Designing a minibinder against an McjB C-terminal domain protein

The target is the microcin J25-processing protein McjB C-terminal domain-containing protein from Actinomycetes.

Target sequence: MALGTEFEVDVRRGERSAAAWAVRAARVLVRLPPRRIEWILKQLHRGSRPAPFDDAERWRRRVVEVSPDAAGRYGCLTRSVATTLLSRRYGAWTTWCVGVRTELPFAAHAWVEADGKLVGEAGDMTTFSRLIVVGRHVNVGDDVS

Starting minibinder: MIKYEDLTPKQQKAFMMFYAMYKNNGESFSKAYVKELLVLYMKKQGIELDEDMTDEQIDKILEALEKRLKEEQ

Backbone model:
């Protein structure tokens, strides 16, 4: 049964390599003006299909695996952008969200959603208000796919 | 031209809130990004923004807020 294990290792290695590039790209993108980031992500969703939840969860896990700095609360912007970029690499998209908690303790957070569900967020997100949402609305890109 | 002291109570609370978020999340979000979140939040909440509120004016208000908070410590 080594063949099944070798196949699984090959798929994971491919996704980890793509995730590493997605993280590098995300680190550059998050330094751009916010409207430029939003615009780029809107363009990148064109021609992709909604990500299934299980794929989105796996891709987010790959991003965390290749960039432990992106795993904590301080890496959420890079992590969320990288996950969206990785999903696009595989022809899919995850909805990219930025929101704020408006009750103490005040916080900003960035995350992704798939199938209307939060991907990989362990905490109570009901106290967050979404301020930016990319890829939730049907657009020309969805029609092309 | 617009100073922190000239802001309405709702505007002052929004600036204080986002200043606190920036200090707590500075590694996650750049100052520029937090400033845009502040503007988006105020629009969503219906808090009026002066049309002359430029990025530079926001920076001045945040700097004034930081100075005020340091003096109160």
């Amino acid at each position: 049964m080594a063949l099944g294990t070798e196949f699984e290792v090959d798929v994971r290695r491919g996704e980890r390599s793509a995730a590493a590039w997605a993280v590098r790209a995300a680190r550059v993108l998050v330094r751009l003006p916010p409207r430029r980031i939003e615009w780029i992500l809107k363009q990148l969703h064109r021609g992709s299909r909604p990500a299934p939840f299980d794929d989105a969860e796996r891709w987010r896990r790959r991003v965390v695996e290749v960039s432990p700095d992106a795993a904590g609360r301080y890496g959420c912007l890079t992590r969320s952008v990288a996950t969206t970029l990785l999903s696009r690499r595989y022809g899919a998209w995850t909805t990219w969200c930025v929101g704020v908690r408006t009750e103490l303790p005040f916080a900003a957070h960035a995350w992704v959603e798939a199938d209307g569900k939060l991907v990989g967020e362990a905490g109570d997100m009901t106290t967050f208000s979404r301020l930016i949402v990319v890829g939730r609305h049907v657009n020309v890109g969805d029609d092309v796919s | 031209m617009i100073k922190y002291e000239d802001l309405t109570p709702k505007q002052q609370k929004a600036f204080m809130m986002f200043y606190a978020m920036y200090k707590n999340n500075g590694e996650s979000f750049s100052k520029a990004y937090v400033k845009e979140l502040l503007v988006l939040y105020m629009k969503k909440q219906g808090i009026e923004l002066d049309e002359d509120m430029t990025d530079e004016q926001i920076d001045k208000i945040l700097e004034a807020l930081e100075k005020r908070l340091k003096e109160e410590q």

Every structure and outcome here is computed, and none has been confirmed by experiment.

When Tyr41His is introduced, the predicted complex is about as tight as before. Tyr41, on the binder's second helix, lies against the target's Thr102 and Leu131. The smaller histidine keeps Leu131 and gives up Thr102, while elsewhere binder Met17 reaches target Val100 and binder Asn25 hydrogen-bonds to the backbone of target Ala108. These changes may offset one another. The starting design remains the baseline, the best design so far.

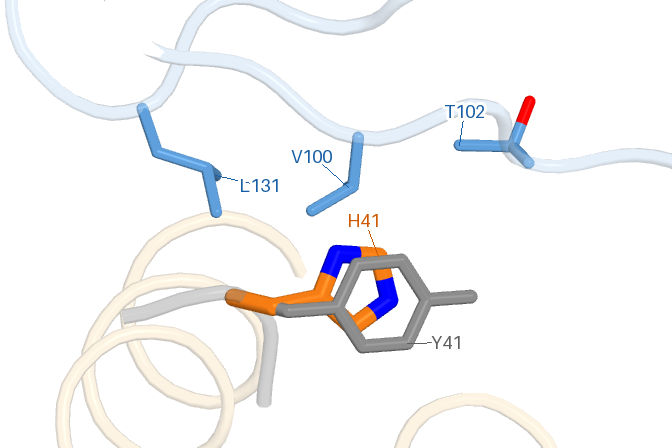
Tyr41His beside target Val100, Thr102 and Leu131, with the old side chain in gray, the new one in orange and target residues in blue. Throughout, dashed lines are the polar contacts of just the one model drawn; the discussion ignores those that don't recur across predictions.

With Ser28Val in place, the binder is expected to hold the target much as it did. Ser28, on the first helix, hydrogen-bonds to the backbone of target Arg73 and Tyr74 and also rests against Tyr74. Valine has no hydroxyl, and only the packing survives. The hydrogen bonds seem to add little, perhaps because water serves those backbone groups equally well. The baseline stays.

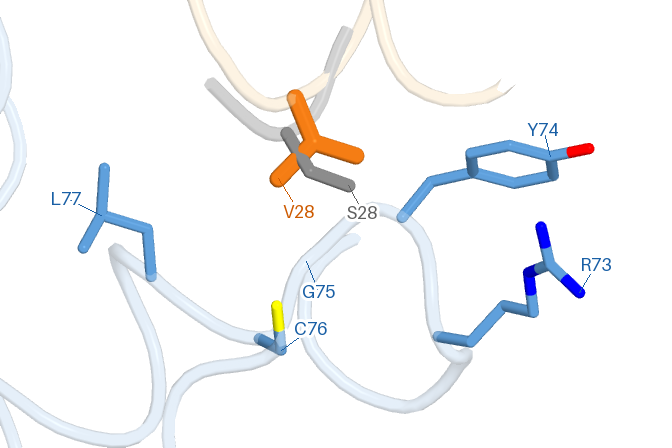
Ser28Val with the target stretch from Arg73 to Leu77.

According to the prediction, Ser28Leu makes the binder no better or worse at holding the target. Leucine also drops the serine's hydrogen bonds and stays against target Tyr74. Other contacts shuffle, with binder Leu37 gaining target Pro34 and binder Phe29 losing target His109, among others. Extra hydrophobic bulk here brings no apparent benefit, and serine is retained.

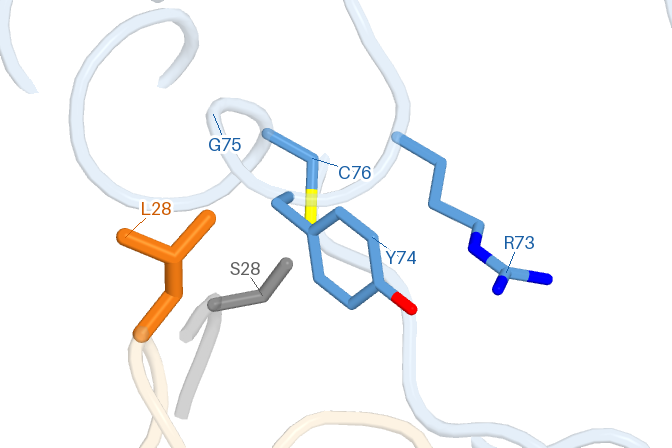
Ser28Leu near target Arg73, Tyr74, Gly75 and Cys76.

Ala32Leu leaves the binder's predicted potency essentially unchanged. Ala32, on the second helix, only grazes target Pro34, whereas the longer leucine settles against target Pro33. The binder gains contacts with target Ala108 and Val100 elsewhere but loses others at Leu77 and Ile37. This looks like an even trade, and the mutation is not kept.

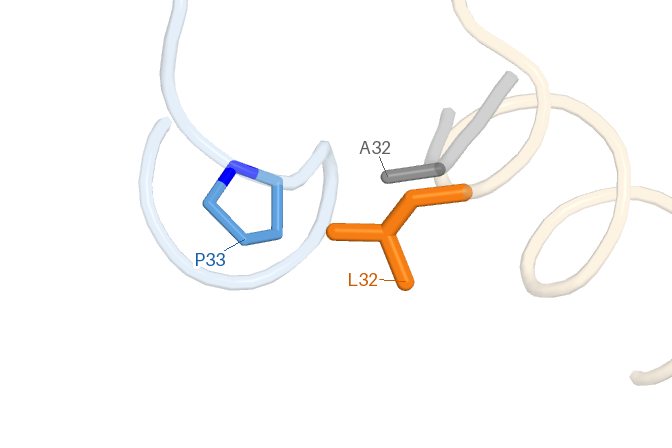
Ala32Leu next to target Pro33.

For the Tyr41Asp candidate, computed binding goes down. Aspartate keeps the tyrosine's contact with target Leu131 and loses Thr102, and binder Met17 lets go of Thr102 as well. Histidine gave up the same contact at position 41 without a penalty, so that loss alone is an unlikely cause. More plausibly, a negative charge sits poorly against a leucine, where a ring can supply nonpolar surface. Tyr41 stays.

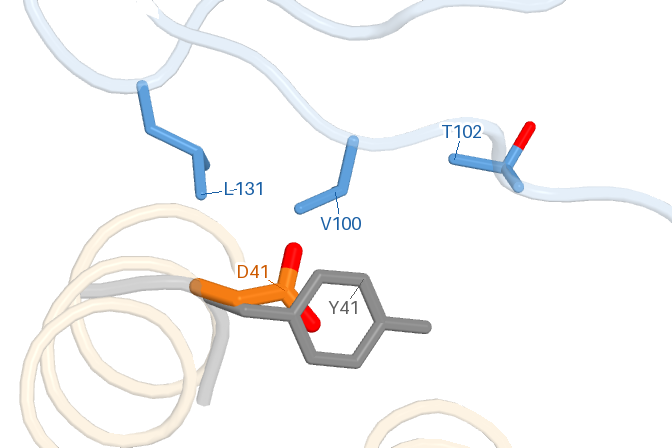
Tyr41Asp with target Val100, Thr102 and Leu131.

When Leu37Val is introduced, the modelled complex is weaker. Leu37 extends from the binder's second helix to Val98 and Leu131, hydrophobic residues on the target's strands. Valine is a carbon shorter and merely brushes these and Val100. Other binder residues pick up contacts, but they apparently cannot make up for the looser fit. The baseline keeps its leucine.

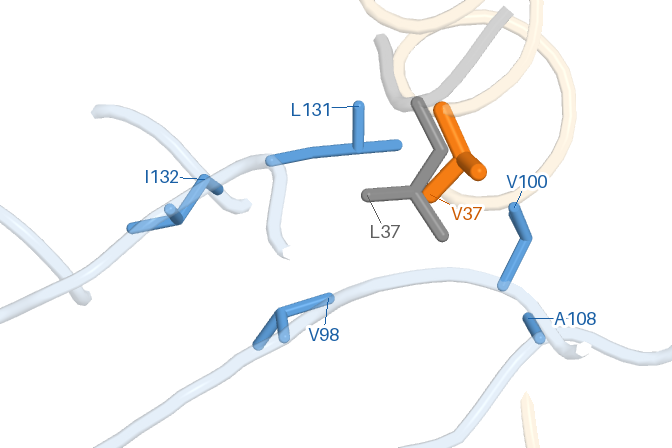
Leu37Val facing target Val98, Val100, Ala108, Leu131 and Ile132.

Once Glu27Val is made, predicted binding is about the same. Glu27, on the first helix, leans against the target's loop residue Tyr74, while valine finds no lasting partner. Binder Tyr33 also slips away from target Ile37. The glutamate's contact appears to be a minor one, and the baseline is unchanged.

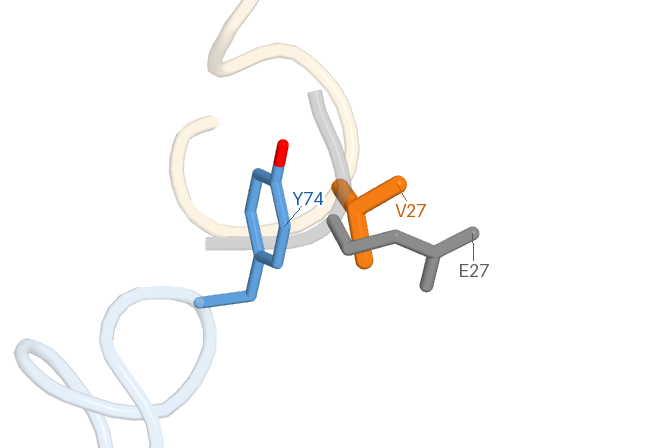
Glu27Val beside target Tyr74.

The prediction for Leu40Gly is a binder that holds the target less well. Leu40, on the second helix, covers target Ile132. Glycine has no side chain to do that and makes only a glancing contact with Leu131, and binder Met21 trades target Phe106 for Ala108. Lost hydrophobic burial is a likely cause, though glycine also tends to destabilize helices. The candidate is set aside.

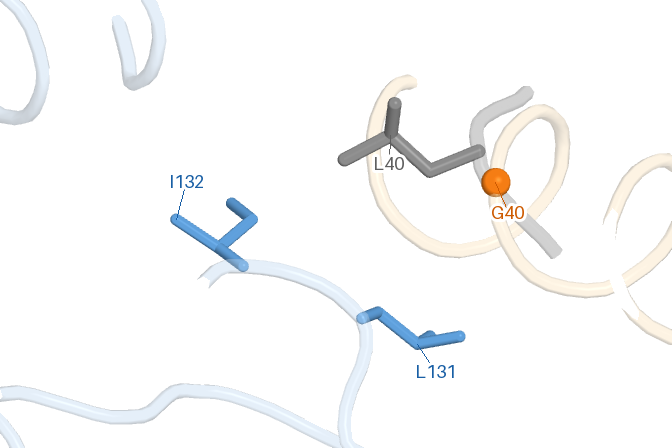
Leu40Gly opposite target Leu131 and Ile132.

Phe29Ala renders the binder neither more nor less potent in the model. Phe29 sits in the loop between the first and second helices and touches target Cys76, Leu77, Ala108 and His109. Alanine holds on to none of them, and binder Ser28 loses its hydrogen bond to the backbone of target Tyr74. The contacts do not explain why so large a loss is tolerated. Phenylalanine remains in the baseline.

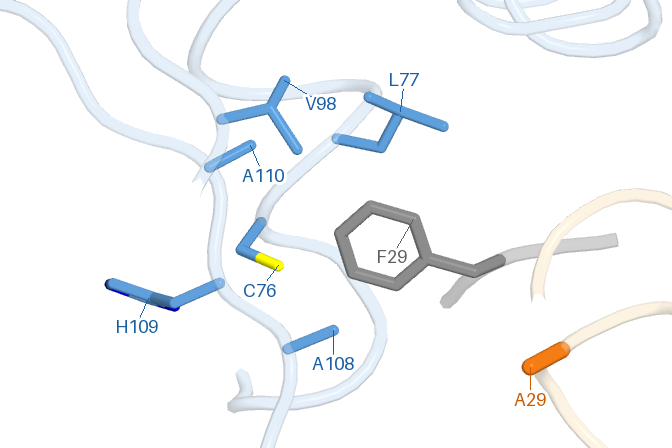
Phe29Ala among target Cys76, Leu77, Val98, Ala108, His109 and Ala110.

For Phe29Leu, the computed change in binding is negligible. Leucine restores some of the bulk that alanine lacked, yet of the phenylalanine's partners it only skims target Ala108. Taken together, these candidates suggest that the ring is dispensable in this baseline, however well connected it looks. The mutation is not carried forward.

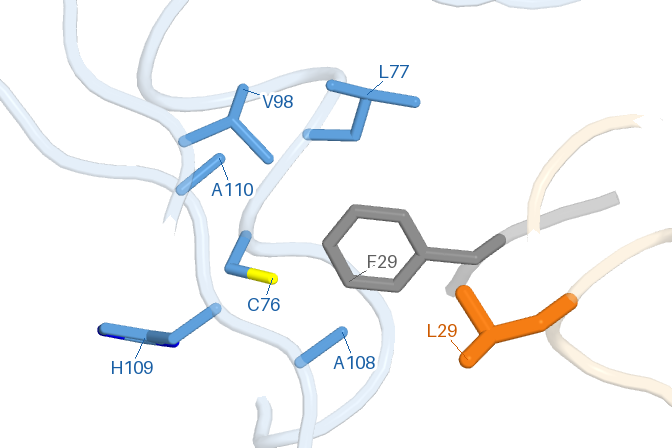
Phe29Leu with target Cys76, Leu77, Val98, Ala108, His109 and Ala110.

When Met21Ile is introduced, the predicted complex is tighter. Met21, on the first helix, meets target Val100, Phe106 and Ala107. Isoleucine keeps all of these and adds Ala108. Further away, binder Tyr33 gains packing with target Val30 and hydrogen bonds to the backbone of target Val30 and Leu32, and binder Lys43 no longer sits close to the similarly charged target Arg35.

Methionine also reached Ala108 in several earlier candidates that did not improve, so that contact is probably not the whole story. The stiffer, branched isoleucine may fit this hydrophobic surface more snugly and help the rest of the binder settle. Met21Ile becomes the new baseline.

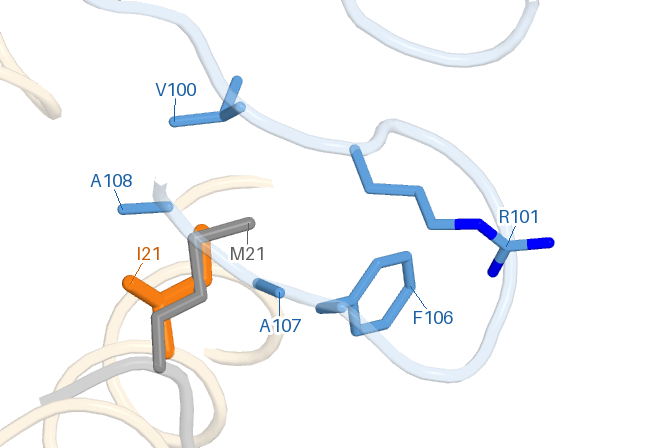
Met21Ile against target Val100, Arg101, Phe106, Ala107 and Ala108.

With Leu37Gln added to that baseline, the binder is predicted to bind far more loosely. The model no longer places it reliably on the target, so there are no new contacts to inspect. Glutamine would put a polar amide where leucine meets target Val98 and Leu131, side chains that cannot hydrogen-bond to it. Together with the valine result, this suggests the site needs both reach and hydrophobicity. Leu37 stays.

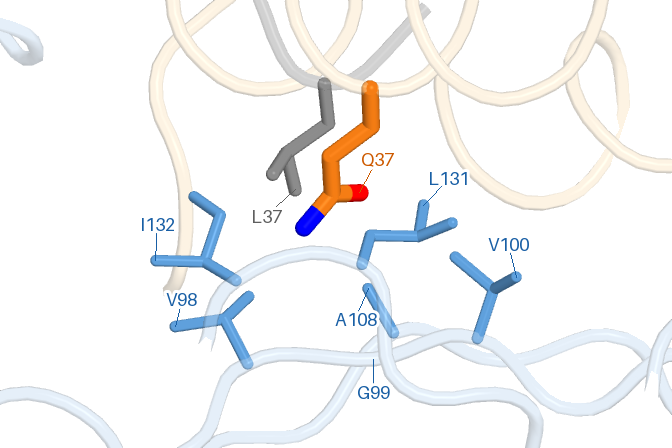
Leu37Gln near target Val98, Val100, Ala108, Leu131 and Ile132.

According to the prediction, Glu36Tyr makes the binder much worse at holding the target. In the baseline, Glu36 on the second helix rests against target Pro34 and hydrogen-bonds to the backbone of Arg35; in the starting design it forms a salt bridge with that arginine. The tyrosine candidate yields no trustworthy binding arrangement, so any explanation is tentative. It removes a negative charge beside a positive residue, and its ring may be too bulky for the spot. Glutamate is retained.

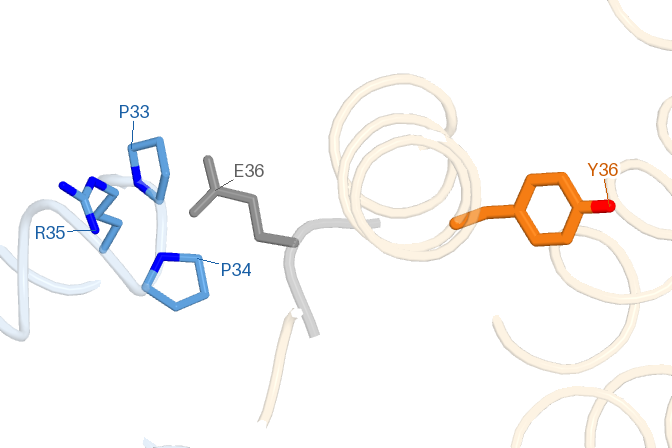
Glu36Tyr, laid onto the earlier design's pose, beside target Pro33, Pro34 and Arg35.

Glu27Lys leaves predicted potency about where it is. Lysine lies against target Tyr74 as the glutamate does, presumably using the nonpolar stem of its side chain, while binder Tyr33 loses touch with target Val30 and Pro33. With negative, positive and neutral residues all tolerated, charge seems unimportant at position 27. The baseline is still the Met21Ile design.

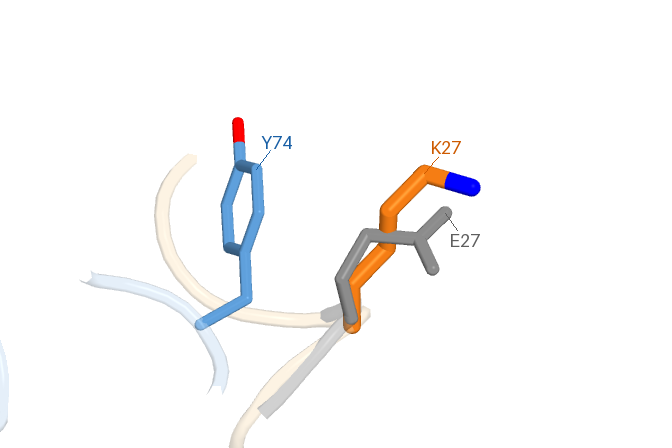
Glu27Lys next to target Tyr74.

For Leu40Ile, computed binding hardly moves. Isoleucine keeps the leucine's contact with target Ile132 and adds Leu131, while binder Lys44 loses its hydrogen bond to target Ser129. Set beside the glycine result, this suggests that position 40 needs hydrophobic bulk but is flexible about its shape. Leucine stays.

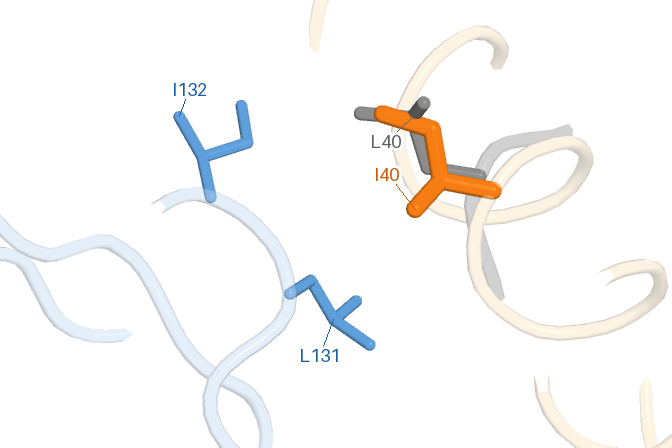
Leu40Ile against target Leu131 and Ile132.

When Tyr33Trp is introduced, the modelled complex is tighter. Tyr33, on the second helix, hydrogen-bonds to the backbone of target Val30 and Leu32 and touches those residues along with Pro33, Pro34, Ile37 and Leu77. Tryptophan gives up the hydrogen bonds, keeps Pro34, Ile37 and Leu77, and reaches Trp96, Val98 and Ile132 on the target's strands.

The larger ring system probably fills the hydrophobic space between the target's helices and strands more completely, outweighing the lost polar bonds. Binder Asn25 also gains contact with target Ala107, and binder Glu36 now packs against target Arg35. Tyr33Trp joins the baseline.

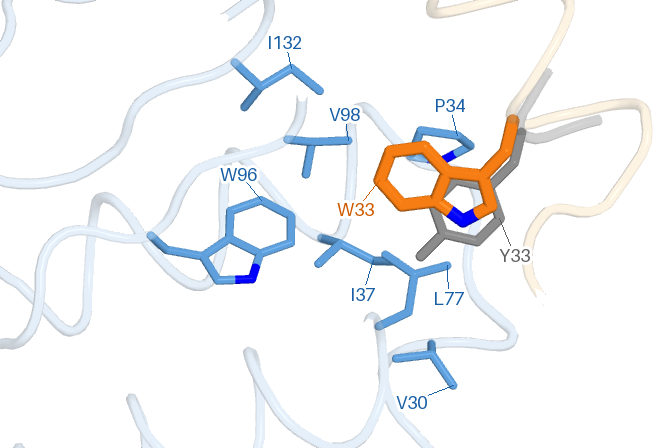
Tyr33Trp surrounded by target Val30, Pro34, Ile37, Leu77, Trp96, Val98 and Ile132.

The best design overall is Met21Ile/Tyr33Trp. It is predicted to bind far better than the starting design, and its interface is modelled with confidence.

Final sequence: MIKYEDLTPKQQKAFMMFYAIYKNNGESFSKAWVKELLVLYMKKQGIELDEDMTDEQIDKILEALEKRLKEEQ

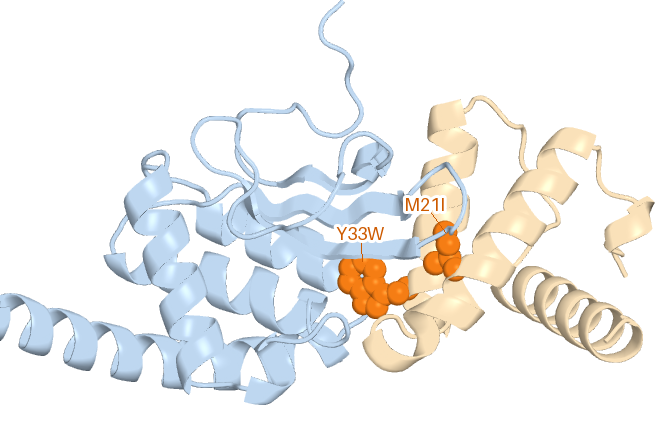
The final complex, with the target in pale blue, the binder in pale orange and the side chains of Met21Ile/Tyr33Trp as orange spheres.

The predictions favor a binder that covers this target's hydrophobic surface with well-fitted side chains. On the first helix, that means isoleucine over methionine at position 21, facing target Val100 and Phe106 through Ala108. On the second, it means tryptophan at 33, reaching toward target Trp96 and Val98; leucine at 37, against Val98 and Leu131; and leucine or isoleucine at 40, over Ile132. Glutamate is favored at binder position 36, beside target Arg35, and either tyrosine or histidine serves at 41, next to target Leu131.

Binder positions 27, 28, 29 and 32 tolerate the substitutions tried, with no predicted gain. What the predictions argue against is a shorter or polar side chain at 37, glycine at 40, aspartate at 41, and trading the glutamate at 36 for a bulky tyrosine.